The target was acyl carrier protein from Actinomycetes, possibly a single domain of it.

Target sequence: ATTPVPLPAQSTDDTGTPWRDALAGLPPAERRHRVMDLVRLRTATVLGHSDPAAIEPHRGFTALGFDSLASVRLRTALAETTGLTLPSSVVFDHPDPAALTDYLVTRLDGAHAPARP

Starting nanobody sequence: QVQLVESGGGLVQAGGSLRLSCAASGSISSIGDIGWYRQAPGKERELVAAISLSGGRPYYADSVKGRFTISRDNAKNTVYLQMNSLKPEDTAVYYCAAFDLLTGRYYWGQGTQVTVSS

All structures and binding effects described here were predicted computationally, and none was measured.

The first variant carried the replacement G to L at position 55 of the nanobody (residues are counted sequentially along each chain), in the second binding loop, CDR2. It was expected to enhance affinity greatly over the starting design. G55 had no side chain to offer and met the target only through a backbone hydrogen bond to H33. L55 instead packed against the target's R40. A likely reason is that leucine added nonpolar surface that could cover the carbon chain of the arginine. This variant became the reference.

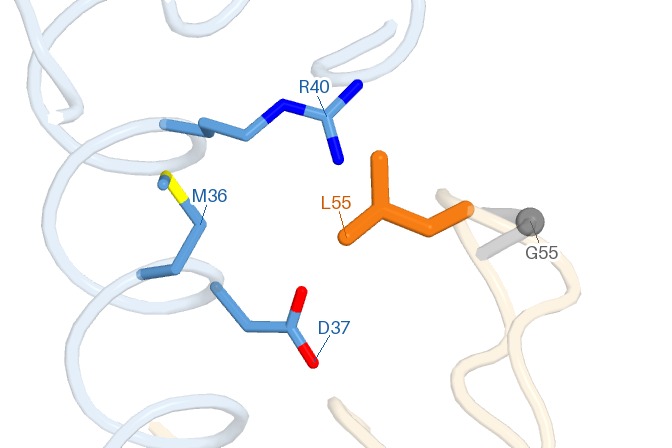
G to L at position 55, with the old side chain in gray, the new one in orange and the target's M36, D37 and R40 in blue. Each close-up shows one of several predicted models, with close polar atoms joined by dashes; the description keeps to bonds found in a majority of the models.

The second variant combined T to V at position 103 with R to W at position 105, both in CDR3. Together they were expected to reduce affinity relative to the reference. T103 had made only marginal contact with the target's P18 and W19, and V103 kept just a slight touch on P18. R105 had packed on P18, whereas W105 lay against L7. The whole binding pose moved: L55 now reached H33 and L101 reached W19, but the hydrogen bond from the binder's Y37 to the target's R34 disappeared. The larger, uncharged tryptophan may have favored a different seating, though the two replacements were not separated. The reference was kept.

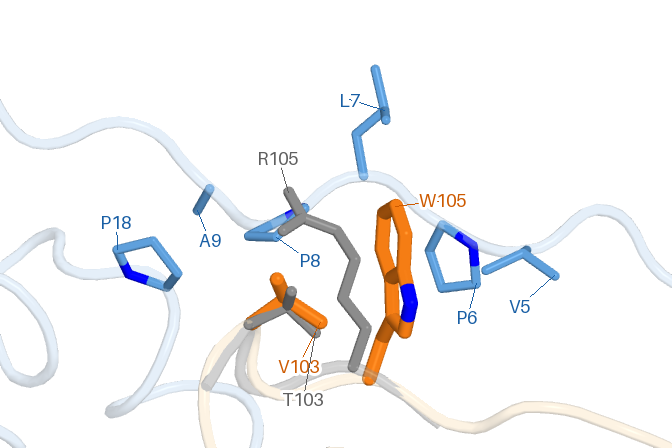
T to V at position 103 and R to W at position 105, with the target's V5, P6, L7, P8, A9 and P18.

P to T at position 58, near the end of CDR2, was then tried in the reference and was expected to leave affinity essentially unchanged. Neither P58 nor T58 held a lasting contact with the target. The hydrogen bond between the binder's S54 and the target's D37 was lost, with no clear predicted cost. The simplest inference is that a side chain pointing at no target residue has little direct influence on binding. The reference did not change.

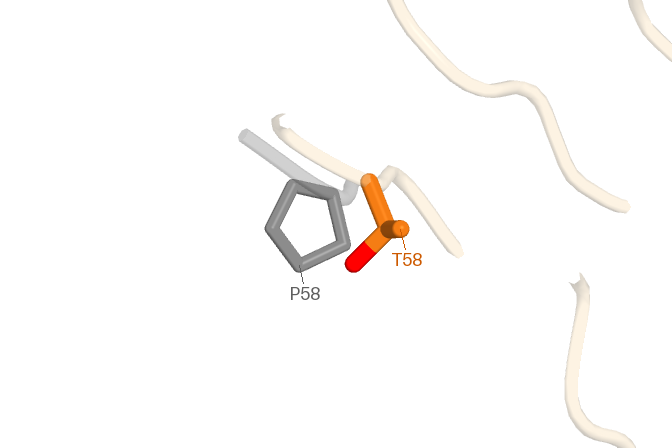
P to T at position 58, where no target residue lies close enough to be drawn.

The next variant paired S to Y at position 52 in CDR2 with R to K at position 105 in CDR3. The pair was expected to enhance affinity. S52 had formed a hydrogen bond to the target's D37; Y52 formed one to E30 instead and packed on both E30 and H33. K105 had no steady partner, so the packing of R105 on P18 was given up. Elsewhere, Y59 gained packing on E30, and the binder's D33 no longer sat near that like-charged residue, while hydrogen bonds from Y37 to R34 and from S54 to R40 were lost. Tyrosine's larger aromatic surface, combined with a polar hydroxyl, plausibly suited this site, but the pair was tested only together. It became the new reference, carrying Y52, L55 and K105.

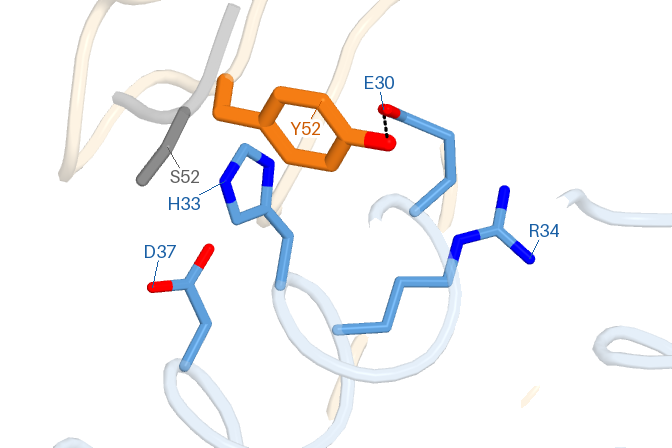
S to Y at position 52, with the target's E30, H33, R34 and D37.

Two CDR3 replacements followed in one variant, F to L at position 99 and L to I at position 101, and they were expected to reduce affinity severely. In the reference, F99 packed on the target's W19, A22 and R34, while L101 packed on D37, L38 and L41 and made a backbone hydrogen bond to W19. No reliable placement of the variant on the target was obtained, so its contacts cannot be compared. Loss of the aromatic ring at position 99 may have contributed, but the result does not divide the blame between the two positions. The reference stood.

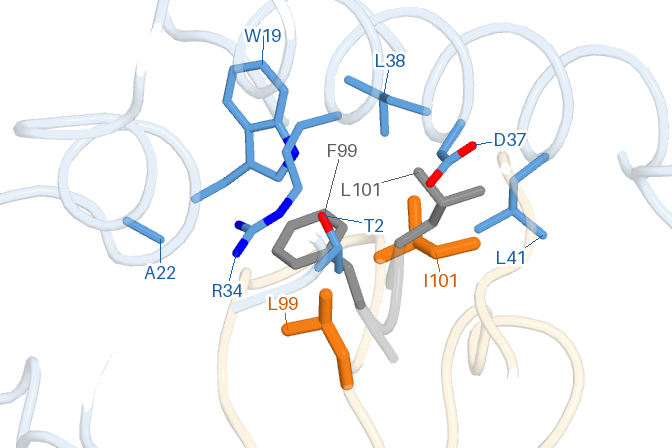
F to L at position 99 and L to I at position 101, with the target's T2, W19, A22, R34, D37, L38 and L41.

F to Y at position 99 tested a closer relative of phenylalanine on its own, and it too was expected to reduce affinity by a large margin. Y99 still packed on A22 and R34 but lost the packing on W19 that F99 had provided. New contacts in CDR2, where L53 and S54 made backbone hydrogen bonds to D37 and L53 packed on P52, did not make up for this. Since the two side chains differ by a single hydroxyl, the added polarity was probably unwelcome in this largely nonpolar spot. The reference was retained.

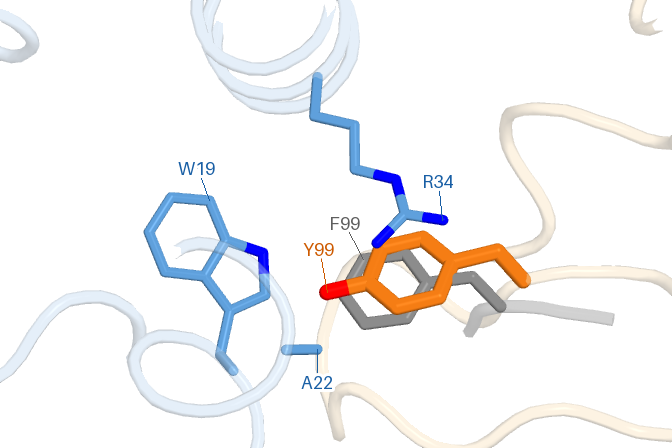
F to Y at position 99, with the target's W19, A22 and R34.

At position 106, also in CDR3, Y to F removed a hydroxyl instead of adding one, and affinity was expected to stay about the same. Y106 had packed on A22 and R34 and formed a hydrogen bond to R34; F106 only grazed those two residues. Meanwhile L53 and S54 gained backbone hydrogen bonds to D37, and L53 packed on that residue as well. These gains may have offset the lost polar contact. The reference remained in place.

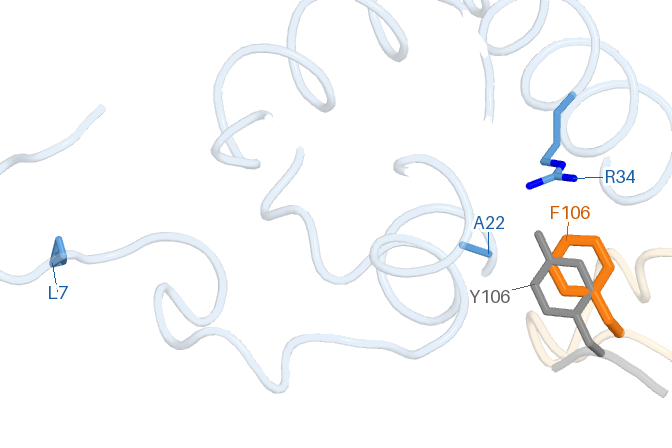
Y to F at position 106, with the target's L7, A22 and R34.

A variant joining S to R at position 54 with F to L at position 99 was expected to reduce affinity drastically. S54 had formed a hydrogen bond to the target's D37, and F99 had filled its place against W19, A22 and R34. The variant could not be positioned on the target with any confidence, so whether R54 met the acidic D37 is unknown. Leucine's lack of an aromatic ring again offers a possible reason, but the effect of R54 cannot be separated from it. The reference was unaltered.

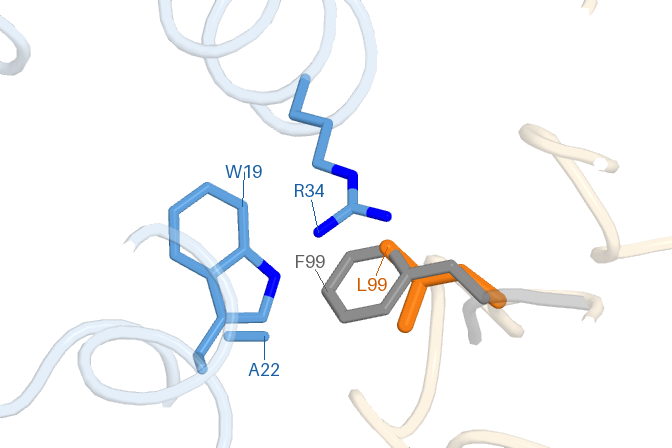
F to L at position 99, laid onto the earlier design's pose, with the target's W19, A22 and R34.

L to W at position 101 was a single replacement, and it was expected to cause a large reduction in affinity. L101 had packed on D37, L38 and L41 while its backbone bonded to W19. With W101, the prediction no longer settled on a dependable pose. Tryptophan is also nonpolar but much bulkier, so the likely difficulty was size. The reference carried on unchanged.

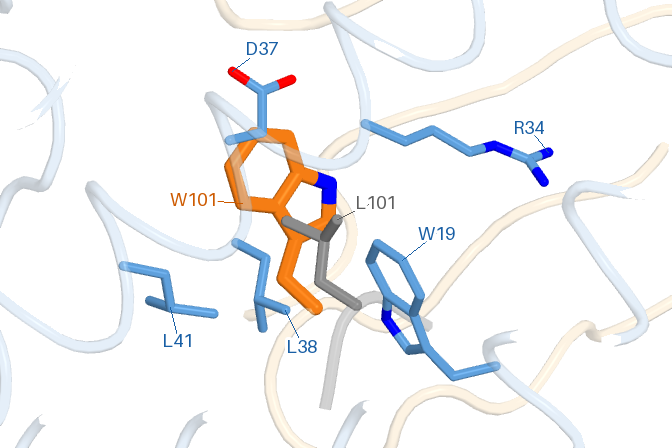
L to W at position 101, laid onto the earlier design's pose, with the target's W19, R34, D37, L38 and L41.

Next to it in CDR3, D to S at position 100 was expected to reduce affinity, though less severely. Both D100 and S100 made only fleeting contact with the target's W19. The replacement removed a negative charge, but the contacts do not explain why that should matter here. The reference was not replaced.

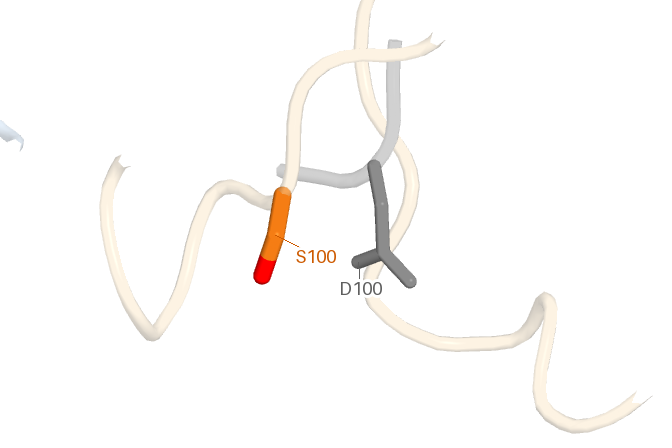
D to S at position 100, where no target residue lies close enough to be drawn.

S to H at position 54 was combined with F to Y at position 99, and this variant was expected to reduce affinity greatly. S54's hydrogen bond to D37 gave way to packing of H54 on P52. Y99 kept the contacts with A22 and R34 but exchanged packing on W19 for a hydrogen bond to it. The pose shifted, and L101 gained packing on R34. As with the single F to Y variant, an added hydroxyl at position 99 may have been poorly suited to its surroundings; the part played by H54 remains unknown. The reference was kept as it was.

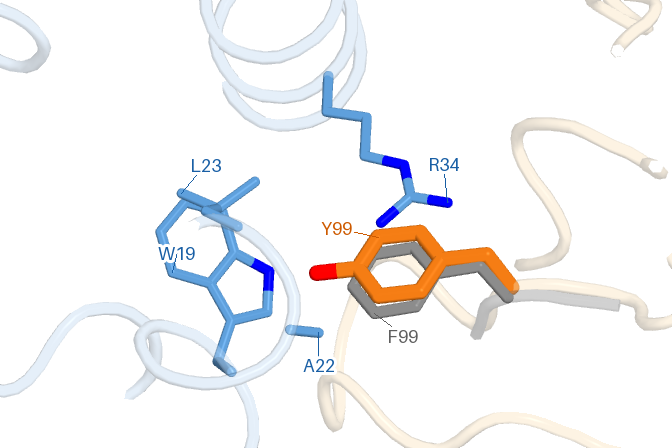
F to Y at position 99, from the variant that also carried S to H at position 54, with the target's W19, A22, L23 and R34.

Y to N at position 59, at the end of CDR2, was expected to reduce affinity strongly. Y59 had packed on the target's P27 and E30. N59 still packed on E30 and even formed a hydrogen bond to it, but contact with P27 was gone, and Y106 no longer packed on A22. L53 and S54 picked up contacts with D37 without rescuing the variant. The probable reason is that small, polar asparagine could not replace the broad aromatic face that had covered the proline. The reference persisted.

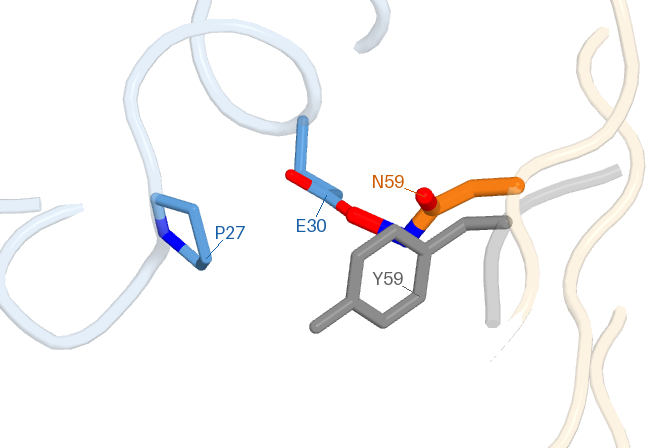
Y to N at position 59, with the target's P27 and E30.

Position 101 was then changed from L to R, which was expected to reduce affinity very substantially. The leucine's packing on D37, L38 and L41 could not be compared with anything new, because no trustworthy pose emerged for R101. Although D37 is acidic, the neighboring leucines are nonpolar, and placing a long charged side chain among them was probably costly. The reference was still the design to beat.

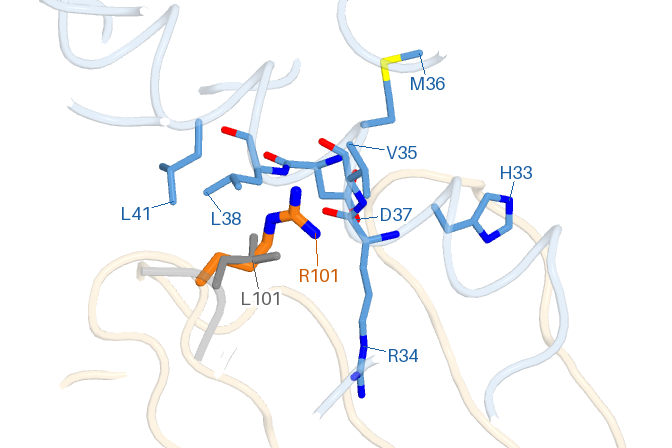
L to R at position 101, laid onto the earlier design's pose, with the target's H33, R34, V35, M36, D37, L38 and L41.

S to I at position 30 in CDR1 and L to M at position 101 in CDR3 were introduced together, and the pair was expected to reduce affinity by a wide margin. S30 had only brushed the target's L41, while L101 had been extensively packed. Again the predicted placement was too uncertain to interpret. Methionine is nonpolar like leucine but more flexible, which might have weakened the packing, yet I30 could equally have been responsible. The reference continued.

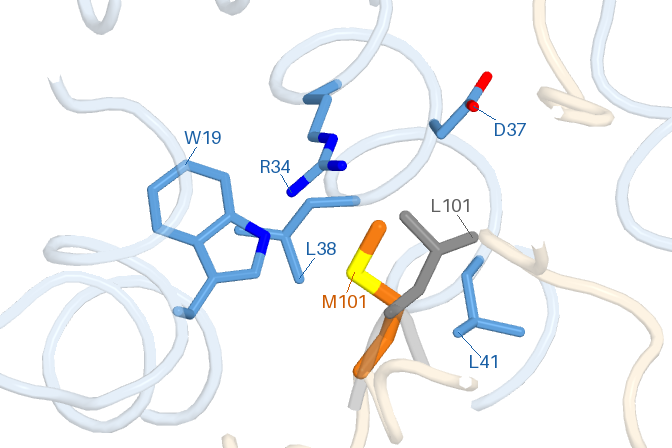
L to M at position 101, from the variant that also carried S to I at position 30, with the target's W19, R34, D37, L38 and L41.

G to V at position 32, in CDR1, was expected to diminish affinity greatly. G32 had touched the target's D37 only lightly, so little contact was at stake, and the variant gave no pose firm enough to show what replaced it. Glycine has no side chain, and the added bulk of valine may have been hard to accommodate. The reference held.

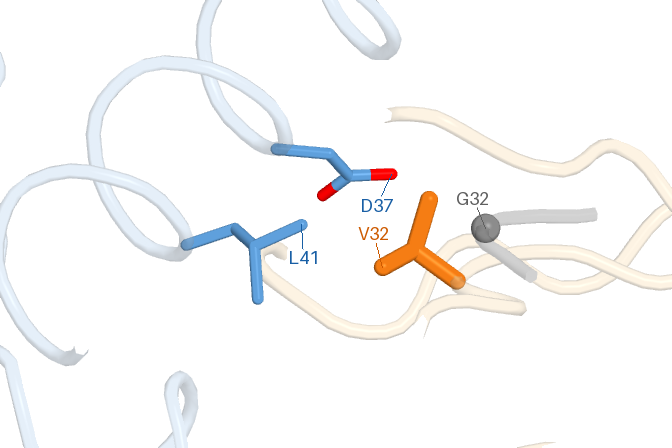
G to V at position 32, with the target's D37 and L41.

S to E at position 30 of the same loop was expected to reduce affinity, to a moderate degree. S30 and E30 of the binder both made only slight contact with the target's L41. The new charge had a nonpolar neighbor and no evident partner, which may account for the loss. The reference was left unchanged.

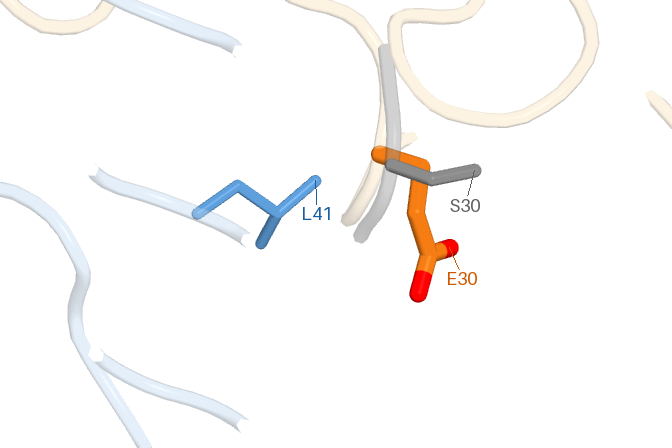
S to E at position 30, with the target's L41.

S to F at position 54 in CDR2 was expected to enhance affinity. S54's hydrogen bond to D37 was replaced by packing of F54 on D37, L41, P52 and A53, and K105 gained packing on P18. The aromatic ring probably made better use of this mostly nonpolar patch than the small, polar serine had. The variant became the new reference, with Y52, F54, L55 and K105.

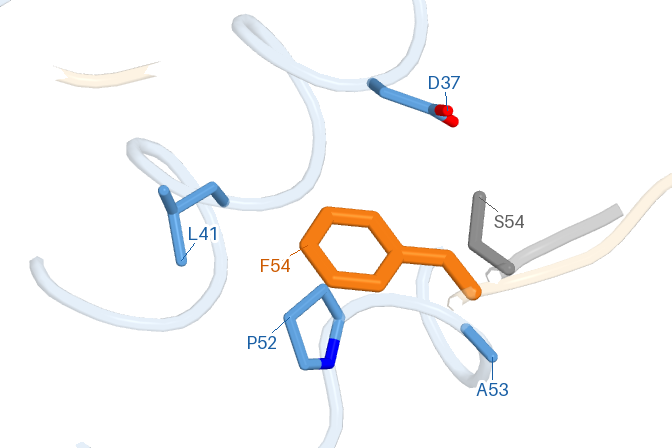
S to F at position 54, with the target's D37, L41, P52 and A53.

In this new reference, F to V at position 99 was expected to lower affinity dramatically. F99 still packed on W19, A22 and R34, but V99 yielded no pose that could be relied on. Valine is nonpolar too, which suggests that it was the size and aromatic character of phenylalanine that was missed. The reference was preserved.

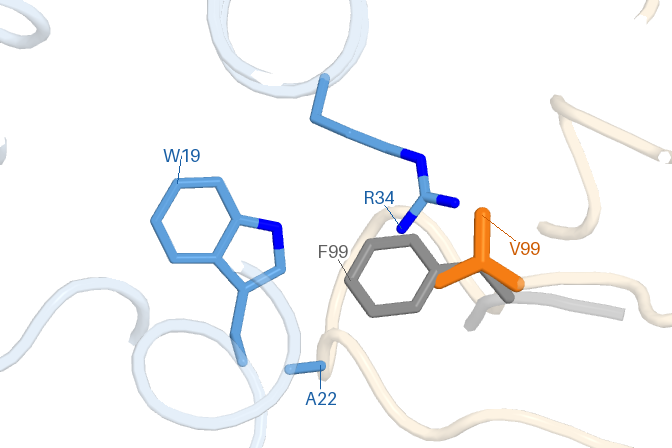
F to V at position 99, with the target's W19, A22 and R34.

G to R at position 32 was also expected to reduce affinity heavily. The glycine had made only faint contact with D37, and R32 could not be placed with confidence, so no bond to that acidic residue can be claimed. As with valine, the side chain's added bulk is a plausible cause. The reference did not move.

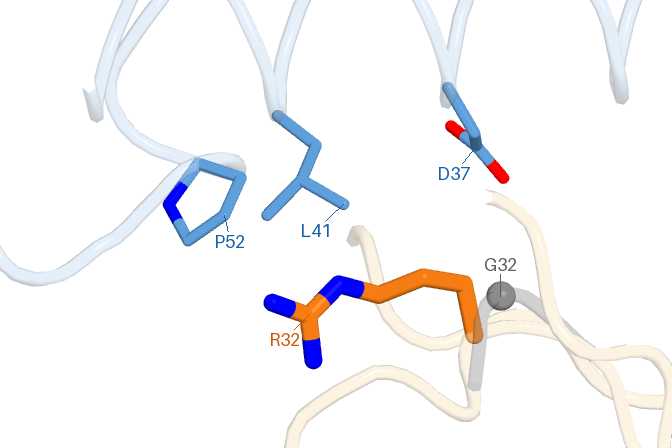
G to R at position 32, laid onto the earlier design's pose, with the target's D37, L41 and P52.

The best design overall was therefore the variant carrying Y52, F54, L55 and K105, which was expected to bind far more strongly than the starting nanobody.

Final nanobody sequence: QVQLVESGGGLVQAGGSLRLSCAASGSISSIGDIGWYRQAPGKERELVAAIYLFLGRPYYADSVKGRFTISRDNAKNTVYLQMNSLKPEDTAVYYCAAFDLLTGKYYWGQGTQVTVSS

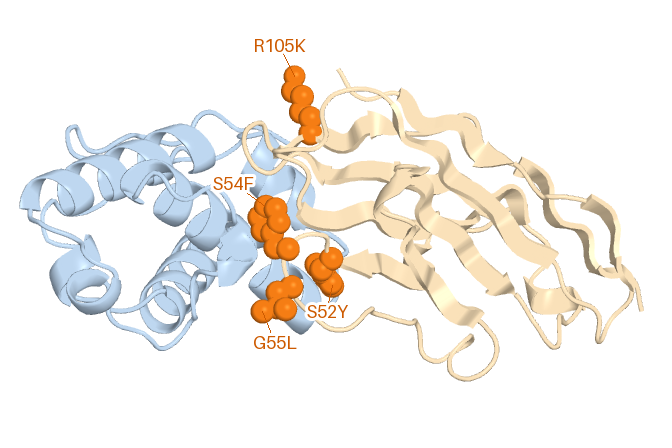
The whole final complex, with the target in pale blue, the binder in pale orange and the side chains that differ from the start shown as orange spheres.

For this target, the predictions favored a binder that presents mostly nonpolar and aromatic side chains, with a few polar contacts around them. In CDR3, position 99 called for phenylalanine: tyrosine and valine each failed alone, and leucine did so in combination with other changes. Position 101 called for leucine, since tryptophan and arginine were both strongly disfavored; isoleucine and methionine appeared only in losing pairs, so their own effects remain open. L102, never varied, packed on L41 and R42.

In CDR2, leucine at position 55 and phenylalanine at position 54 were favored individually. Arginine and histidine at position 54 were tried only alongside changes to F99 and cannot be judged. Tyrosine at position 52 was favored together with lysine at position 105, and the share of each is unknown. Tyrosine at position 59 was preferred to asparagine, even though asparagine kept a hydrogen bond to E30.

Among the polar contacts, D33 formed a salt bridge with the target's R34 in the final design but was never tested. The hydroxyl of Y106 appeared dispensable, as did proline at position 58. The predictions advised against side chains at position 32, where glycine was best, and against a negative charge at position 30. They also favored keeping D100, for reasons the contacts do not reveal.